The target is a MobA-like NTP transferase domain-containing protein from Frankiaceae.

Target sequence: MVCVVGPDPAAAPDKITRSVVAPLASATNVTVVLPDDTLPPGARAAAAWQECRAVATPYVVHDADPLAEVAAAWVARYDEAGQVGDLEVAVSAAVARFRRGEVDMPDSLVLLDPDGWPPTRRHWYLGVLAAAAPARVVPVRSDARELRRALVALPAGRWWPEPAERLLDGIDRVVPDRVGLPVRT

Starting minibinder sequence: MVERLREIVTPLLEPGETLEVHLDENNLVEVIVDGRVVLRMSAQMESWLDEEYVKFVRRVLRFAREER

The predicted pose of the binder on its target:
């Protein structure tokens, strides 16, 4: 299962991400899951996970990052734009979804043109998450053919090393050193 | 990448602060200021260490100083 992450976390739905992902459905070995865009981000991630689990094709692609709300709160904190407690609330909600089995981490995250992203957001994915699983966070040009090529090159198997709630331990610390990383690496 | 991070961080240090930048065995780069890790990232980040990223690093260093 592959989650595609687009250029604008605040734009729901993200039209750029959907325009790159939707054409992949023309391949018989790919299933594209684009949940109802009126759902809140957590519910949208749960819908994506539930639908992806039922799919038998070799490649399953969605756009509903189960950590999107955590990422936004983390970015807001380090951009000095958030409220006290926002990150802790987002983490608590995400942990609850993981523990209830409503979501799980995708096997890989594919980032569309991270060059143009705010640097704090770039660091969440290419710093924090990539440090936990370097081969699982892959930057790609915002282009359906490049995305299709990248899918074939992704490593097999589940996201490693730890259950997703372990990634969120200590994420509310002030310094973004190992924020979001397992205590043991 | 180690050299790029040294170039970015060195001008942002306060007098007396020490800097270490290490690539570890997992292809992860750590930035250490006054004995404390302030940033950790995959070495693949090298191509995204632009001028806007420098502003982020400056903010991280301020947060690290405030945490004590």
């Amino acid at each position: 299962m592959v989650c595609v992450v687009g250029p604008d976390p605040a734009a729901a739905p993200d039209k750029i991400t959907r325009s790159v992902v939707a054409p992949l459905a023309s391949a018989t070995n790919v299933t594209v899951v684009l949940p109802d865009d009126t759902l809140p981000p957590g519910a949208r991630a749960a819908a994506a996970w539930q639908e992806c689990r039922a799919v038998a094709t070799p490649y399953v692609v969605h756009d509903a990052d189960p950590l999107a709300e955590v990422a936004a709160a983390w970015v807001a904190r380090y951009d000095e734009a958030g409220q006290v407690g926002d990150l802790e609330v987002a983490v608590s909600a995400a942990v609850a979804r993981f523990r209830r089995g409503e979501v799980d981490m995708p096997d890989s995250l594919v980032l569309l043109d991270p060059d143009g992203w705010p640097p704090t957001r770039r660091h969440w994915y290419l710093g924090v998450l990539a440090a936990a699983a370097p081969a699982r966070v892959v930057p790609v040009r915002s282009d359906a053919r490049e995305l299709r090529r990248a899918l074939v090159a992704l490593p097999a198997g589940r996201w490693w090393p730890e259950p997703a709630e372990r990634l969120l331990d200590g994420i509310d610390r002030v310094v973004p050193d190992r924020v979001g990383l397992p205590v043991r690496t | 990448m180690v050299e790029r991070l040294r170039e970015i961080v060195t001008p942002l240090l306060e007098p007396g602060e020490t800097l270490e930048v290490h690539l570890d065995e997992n292809n992860l780069v750590e930035v250490i200021v006054d004995g404390r890790v302030v940033l950790r990232m995959s070495a693949q980040m090298e191509s995204w260490l632009d001028e806007e990223y420098v502003k982020f690093v400056r903010r991280v260093l301020r947060f690290a100083r405030e945490e004590r």

All the structures and effects described here are computed predictions, evaluated at the binding interface rather than measured.

## Mutant 1: S42I+F63Y

On the binder's third strand, S42 grazes target L126, G127 and A130, while F63, on its second helix, rests against target Y78, E80 and V174. Replacing both is predicted to be deleterious. The mutant has no reliable pose, so contacts cannot explain the loss, and the starting design remains the incumbent.

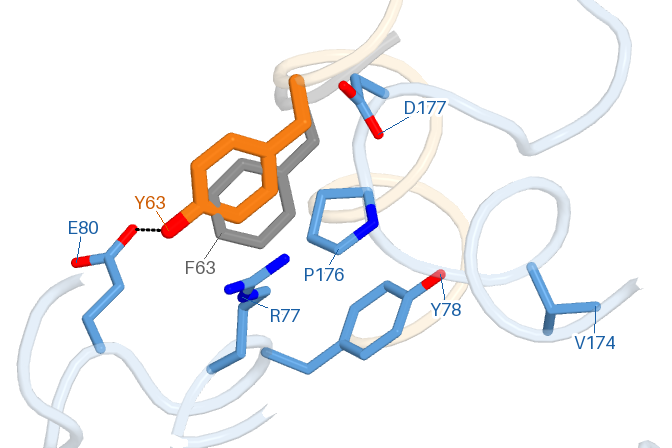
F63Y near target Y78, E80 and V174, with the old side chain gray, the new one orange and target residues blue. Here and below, any dashes link polar atoms that lie close in one sampled model; the description keeps to bonds found in a majority of the models.

## Mutant 2: H22Y+V38R

Binder H22, on the first strand, has no consistent contact, and V38, on the third, only brushes target V175, P176 and D177. Predicted binding is much stronger, and this mutant becomes the incumbent. Y22 just reaches target R184, and R38 lies against target V175. The larger side chains probably span a gap, and arginine should suit the nearby acidic D177, although neither replacement is tested alone.

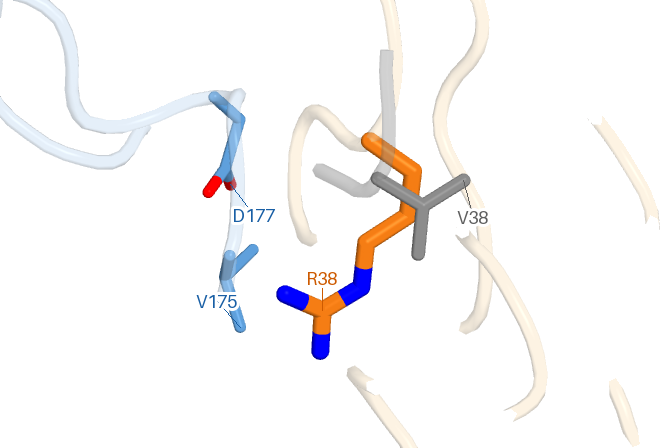
V38R beside target V175 and D177.

## Mutant 3: M41E+F63Y

M41, on the binder's third strand, leans on target H123, and F63 meets target Y78, E80 and V174. The pair is expected to reduce affinity sharply. E41 forms a salt bridge with target R122, and Y63 a hydrogen bond with target E80, but the binder shifts. Its L28 leaves target A131 and P134 for L126 and P139, and its R40 loses A131. A charge in place of methionine may pull the binder into a poorer fit.

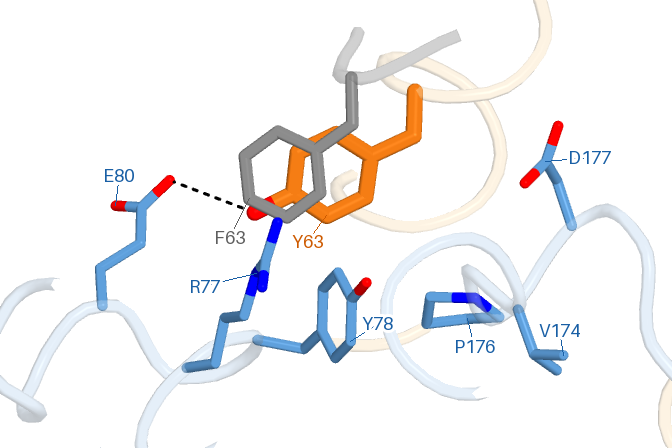
F63Y among target Y78, E80, V174 and P176.

## Mutant 4: V37A+E52K

Binder V37, on the third strand, skims target D177, while E52, on the second helix, sits against target P119. Predicted binding is weaker. A37 lightly contacts target V175 and K52 stays on P119, so the contacts explain little. Alanine's lower preference for strands or the charge reversal could be responsible.

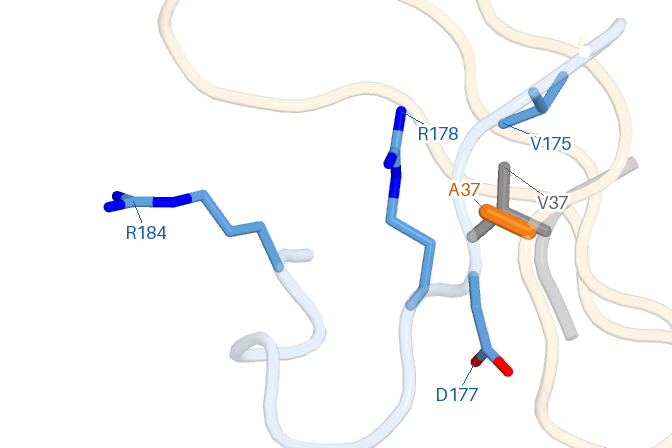
V37A near target V175, D177, R178 and R184.

## Mutant 5: M41E+S42I

In the incumbent, M41 contacts target H123, and its neighbour S42 nestles against target L126, their backbones joined by a hydrogen bond. These replacements are predicted to be strongly deleterious. No dependable complex emerges. A charge next to a branched side chain may keep this strand from seating closely.

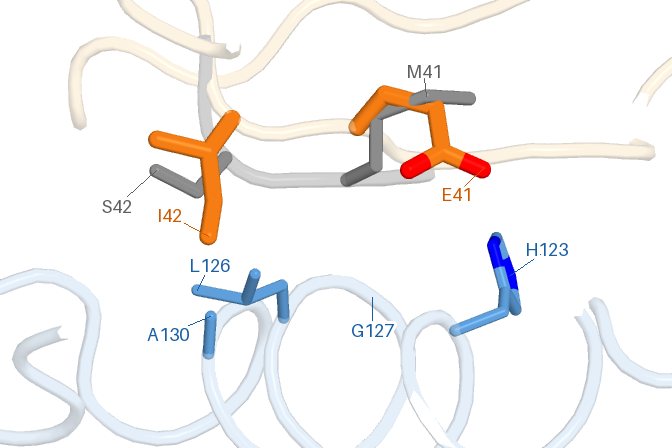
S42I and M41E laid onto the earlier design's pose, with target H123, L126, G127 and A130.

## Mutant 6: R38I+S42M

Both positions are on the binder's third strand, R38 against target V175 and S42 bonded to the backbone of target L126. Affinity is expected to fall substantially. M42 keeps that bond and adds contact with target A130 and P134, but I38 only grazes target V174 and V175. Binder Q44 also loses its hydrogen bond to target V137, and binder W48 leaves target P139 while gaining a backbone bond to R122. The gains apparently cannot offset the losses.

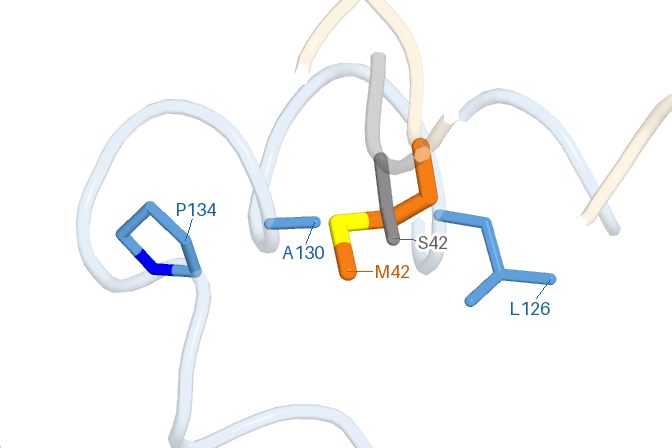
S42M beside target L126, A130 and P134.

## Mutant 7: M41H+R59K

Binder M41 rests on target H123. R59, on the second helix, forms a salt bridge with target D79, touches E80 and hydrogen-bonds to T120 and the Y78 backbone. Predicted binding is far weaker, and the mutant cannot be placed with confidence. Lysine keeps the charge but probably cannot reproduce arginine's spread of hydrogen bonds, and the histidine may also contribute to the loss.

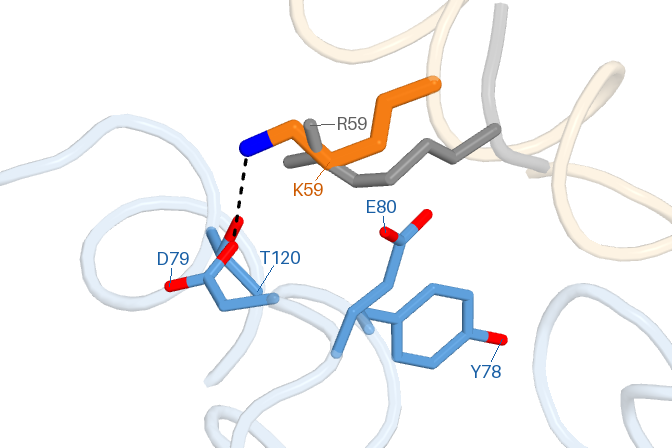
R59K with target Y78, D79, E80 and T120.

## Mutant 8: F56N+R62H

On the binder's second helix, F56 sits among target W74, Y78, T120 and H123, and R62 pairs with target E80. The effect is predicted to be severely deleterious. There is no trustworthy pose to inspect, but asparagine would probably leave a largely aromatic pocket underfilled, and mostly uncharged histidine is a poor salt-bridge partner.

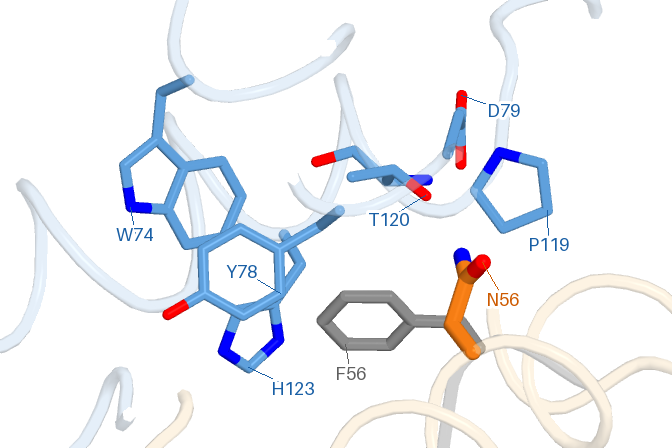
F56N laid onto the earlier design's pose, among target W74, Y78, T120 and H123.

## Mutant 9: G35Q+M41N

G35, in a binder loop, makes glancing contact with target R184, and M41 lies on target H123. This mutant is expected to reduce affinity greatly. Its placement is uncertain, leaving the cause open: the loop may need glycine's flexibility, or asparagine may be too short and polar to stand in for methionine.

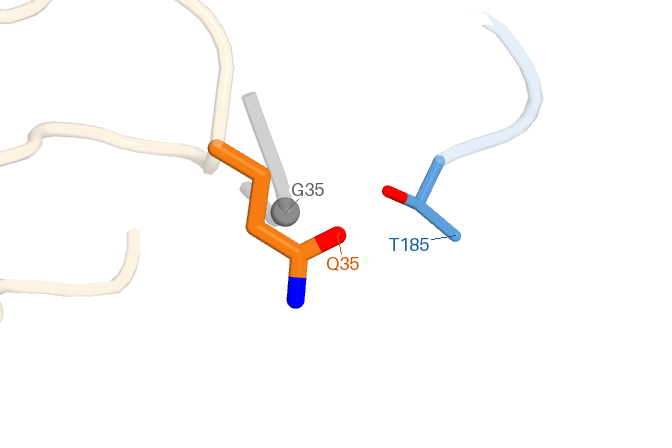
G35Q near target T185.

## Mutant 10: R38V+E67R

Binder R38, which lies along target V175, reverts to valine, and E67, which brushes target V174 from the end of the second helix, reverses its charge. Predicted binding is much weaker, with no well-defined pose. The loss fits a useful role for R38, but repulsion between R67 and nearby target arginines is also plausible.

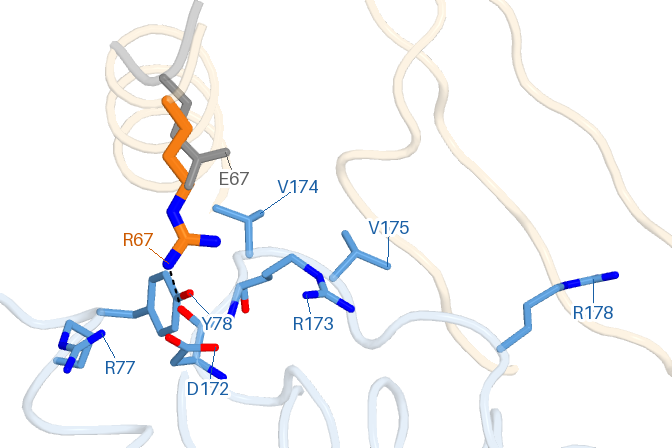
E67R near target R77, R173, V174 and R178.

## Mutant 11: R38V+M41Y

The same reversion beside target V175 now accompanies a tyrosine at binder M41, the neighbour of target H123. Together they are predicted to be highly deleterious. No convincing bound arrangement appears. Valine probably lacks arginine's reach, and a rigid ring may not fit where flexible methionine does.

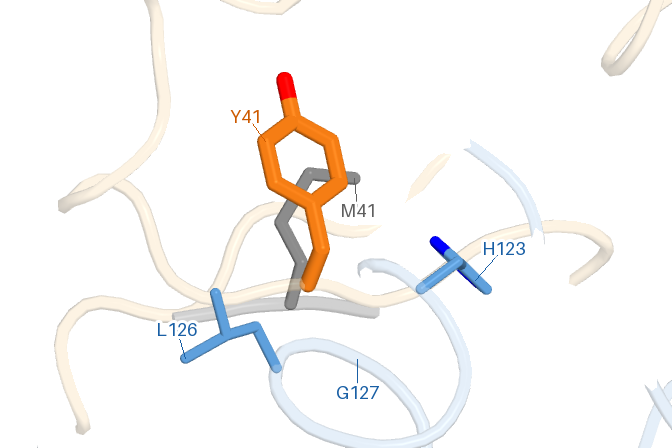
M41Y beside target H123, L126 and G127.

## Mutant 12: R40M+Q44V

R40, on the binder's third strand, contacts target A131. Q44, in the following loop, hydrogen-bonds to the backbone of target V137 and touches P139. A large drop in affinity is expected. The model gives no reliable contacts, but valine's side chain cannot make glutamine's hydrogen bond, which may account for part of the drop.

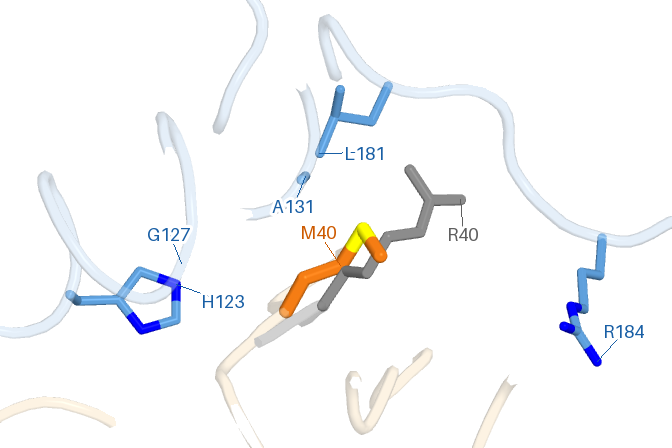
R40M near target H123, G127, A131 and L181.

## Mutant 13: Q44F+E67R

Binder Q44 engages the target's V137 backbone and P139, whereas E67 scarcely reaches target V174. Predicted binding is far weaker than the incumbent's, and the pose is unresolved. Losing the glutamine amide is a plausible cause, though it cannot be separated from the charge reversal.

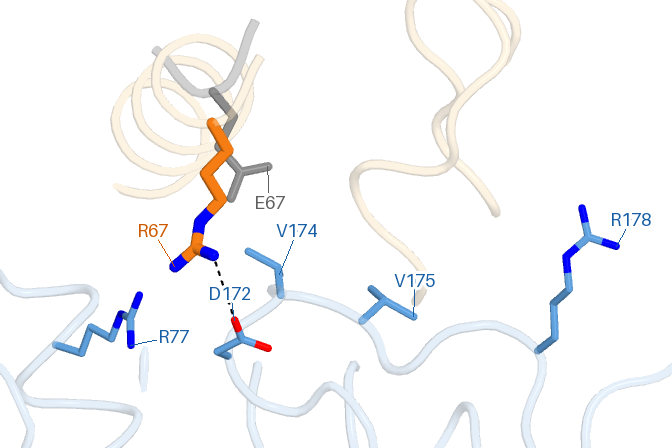
E67R with target R77, D172, V174 and R178.

## Mutant 14: M45S+F63Y

M45, in the binder loop after the third strand, lies against target R122 and L126, and F63 against target Y78, E80 and V174. The combination is predicted to be beneficial and becomes the incumbent. Y63 keeps Y78 and E80 and adds a hydrogen bond to E80, while S45 only skims target P139.

The loop's contacts also change. Binder Q44 gains a hydrogen bond to the target's P134 backbone but loses P139, and binder S47 bonds to target D115. Binder W48 leaves target P114 and trades its hydrogen bond to D115 for a backbone one. The smaller serine may let the loop settle. Because F63Y also appears in mutants 1 and 3, its own contribution is uncertain.

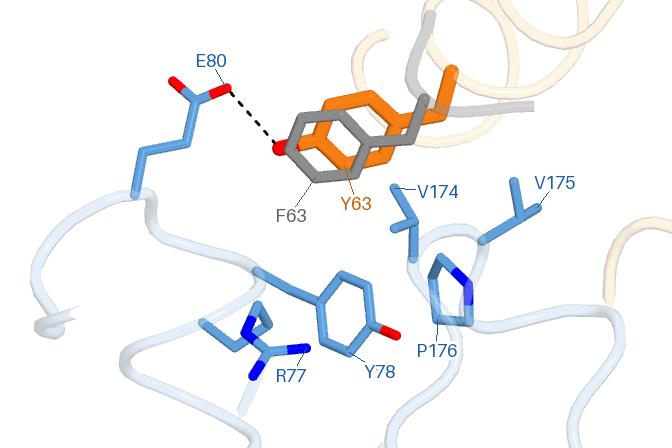
F63Y beside target R77, Y78, E80 and V174.

## Mutant 15: E30R+Q44Y

E30, on the binder's second strand, grazes target R184, and Q44 now hydrogen-bonds to the backbones of target P134 and V137. These replacements are expected to reduce affinity sharply. R30 makes only faint contact with target V183, and Y44 rests on target P139 without glutamine's bonds. Ring packing seems a poor exchange for those polar links.

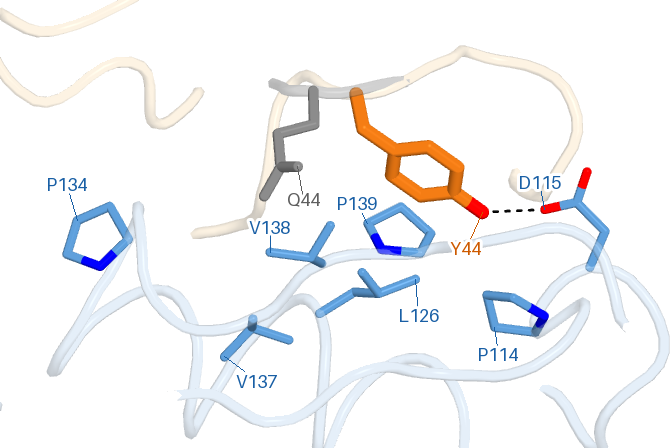
Q44Y among target P134, V137, V138 and P139.

## The final design and the target's preferences

The best design is mutant 14, which carries H22Y+V38R+M45S+F63Y and has much stronger predicted binding than the start, in a confidently modelled complex.

Final sequence: MVERLREIVTPLLEPGETLEVYLDENNLVEVIVDGRVRLRMSAQSESWLDEEYVKFVRRVLRYAREER

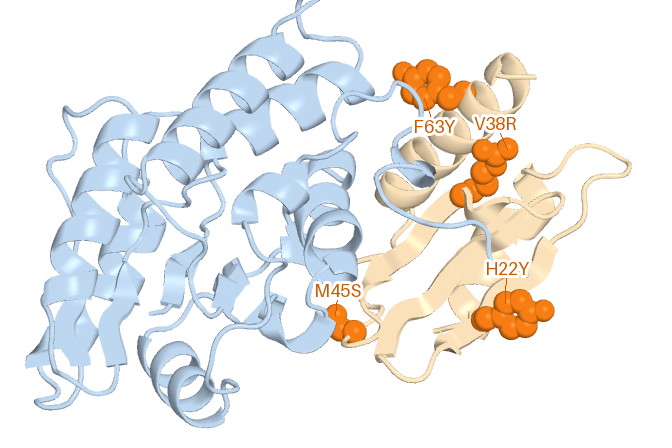
The whole final complex, with the target pale blue, the binder pale orange and side chains that differ from the start as orange spheres.

On the binder's second helix, the predictions favor aromatic rings alongside arginines. Y53 meets target P119 and H123, F56 fills the site between target W74, T120, H123 and P176, and Y63 lies on target Y78 and E80. R59 and R62 pair with the target's acidic D79 and E80.

On the strands, they favor a long basic side chain at 38, which in the final model forms a salt bridge with target D177. Binder Y22 rests against target R184, and nonpolar L28 against target A131 and P134. A small serine suits 42, whose backbone bonds to target L126. Methionine appears preferable at 41, although binder L39 is the strand's contact with target H123 in the final model.

In the loop, they favor a glutamine at 44 to bond with the target backbone and, alongside Y63, a serine at 45. Binder W48 spreads its ring across target D115, R122 and L126, and acidic D50 pairs with R122.

The predictions argue against charged, polar or aromatic replacements at 41, bulk at 42, branched hydrophobics at 38, loss of the amide at 44, and stripping the helix of F56 or its interface arginines. Since all replacements come in pairs, these preferences for individual positions are inferences.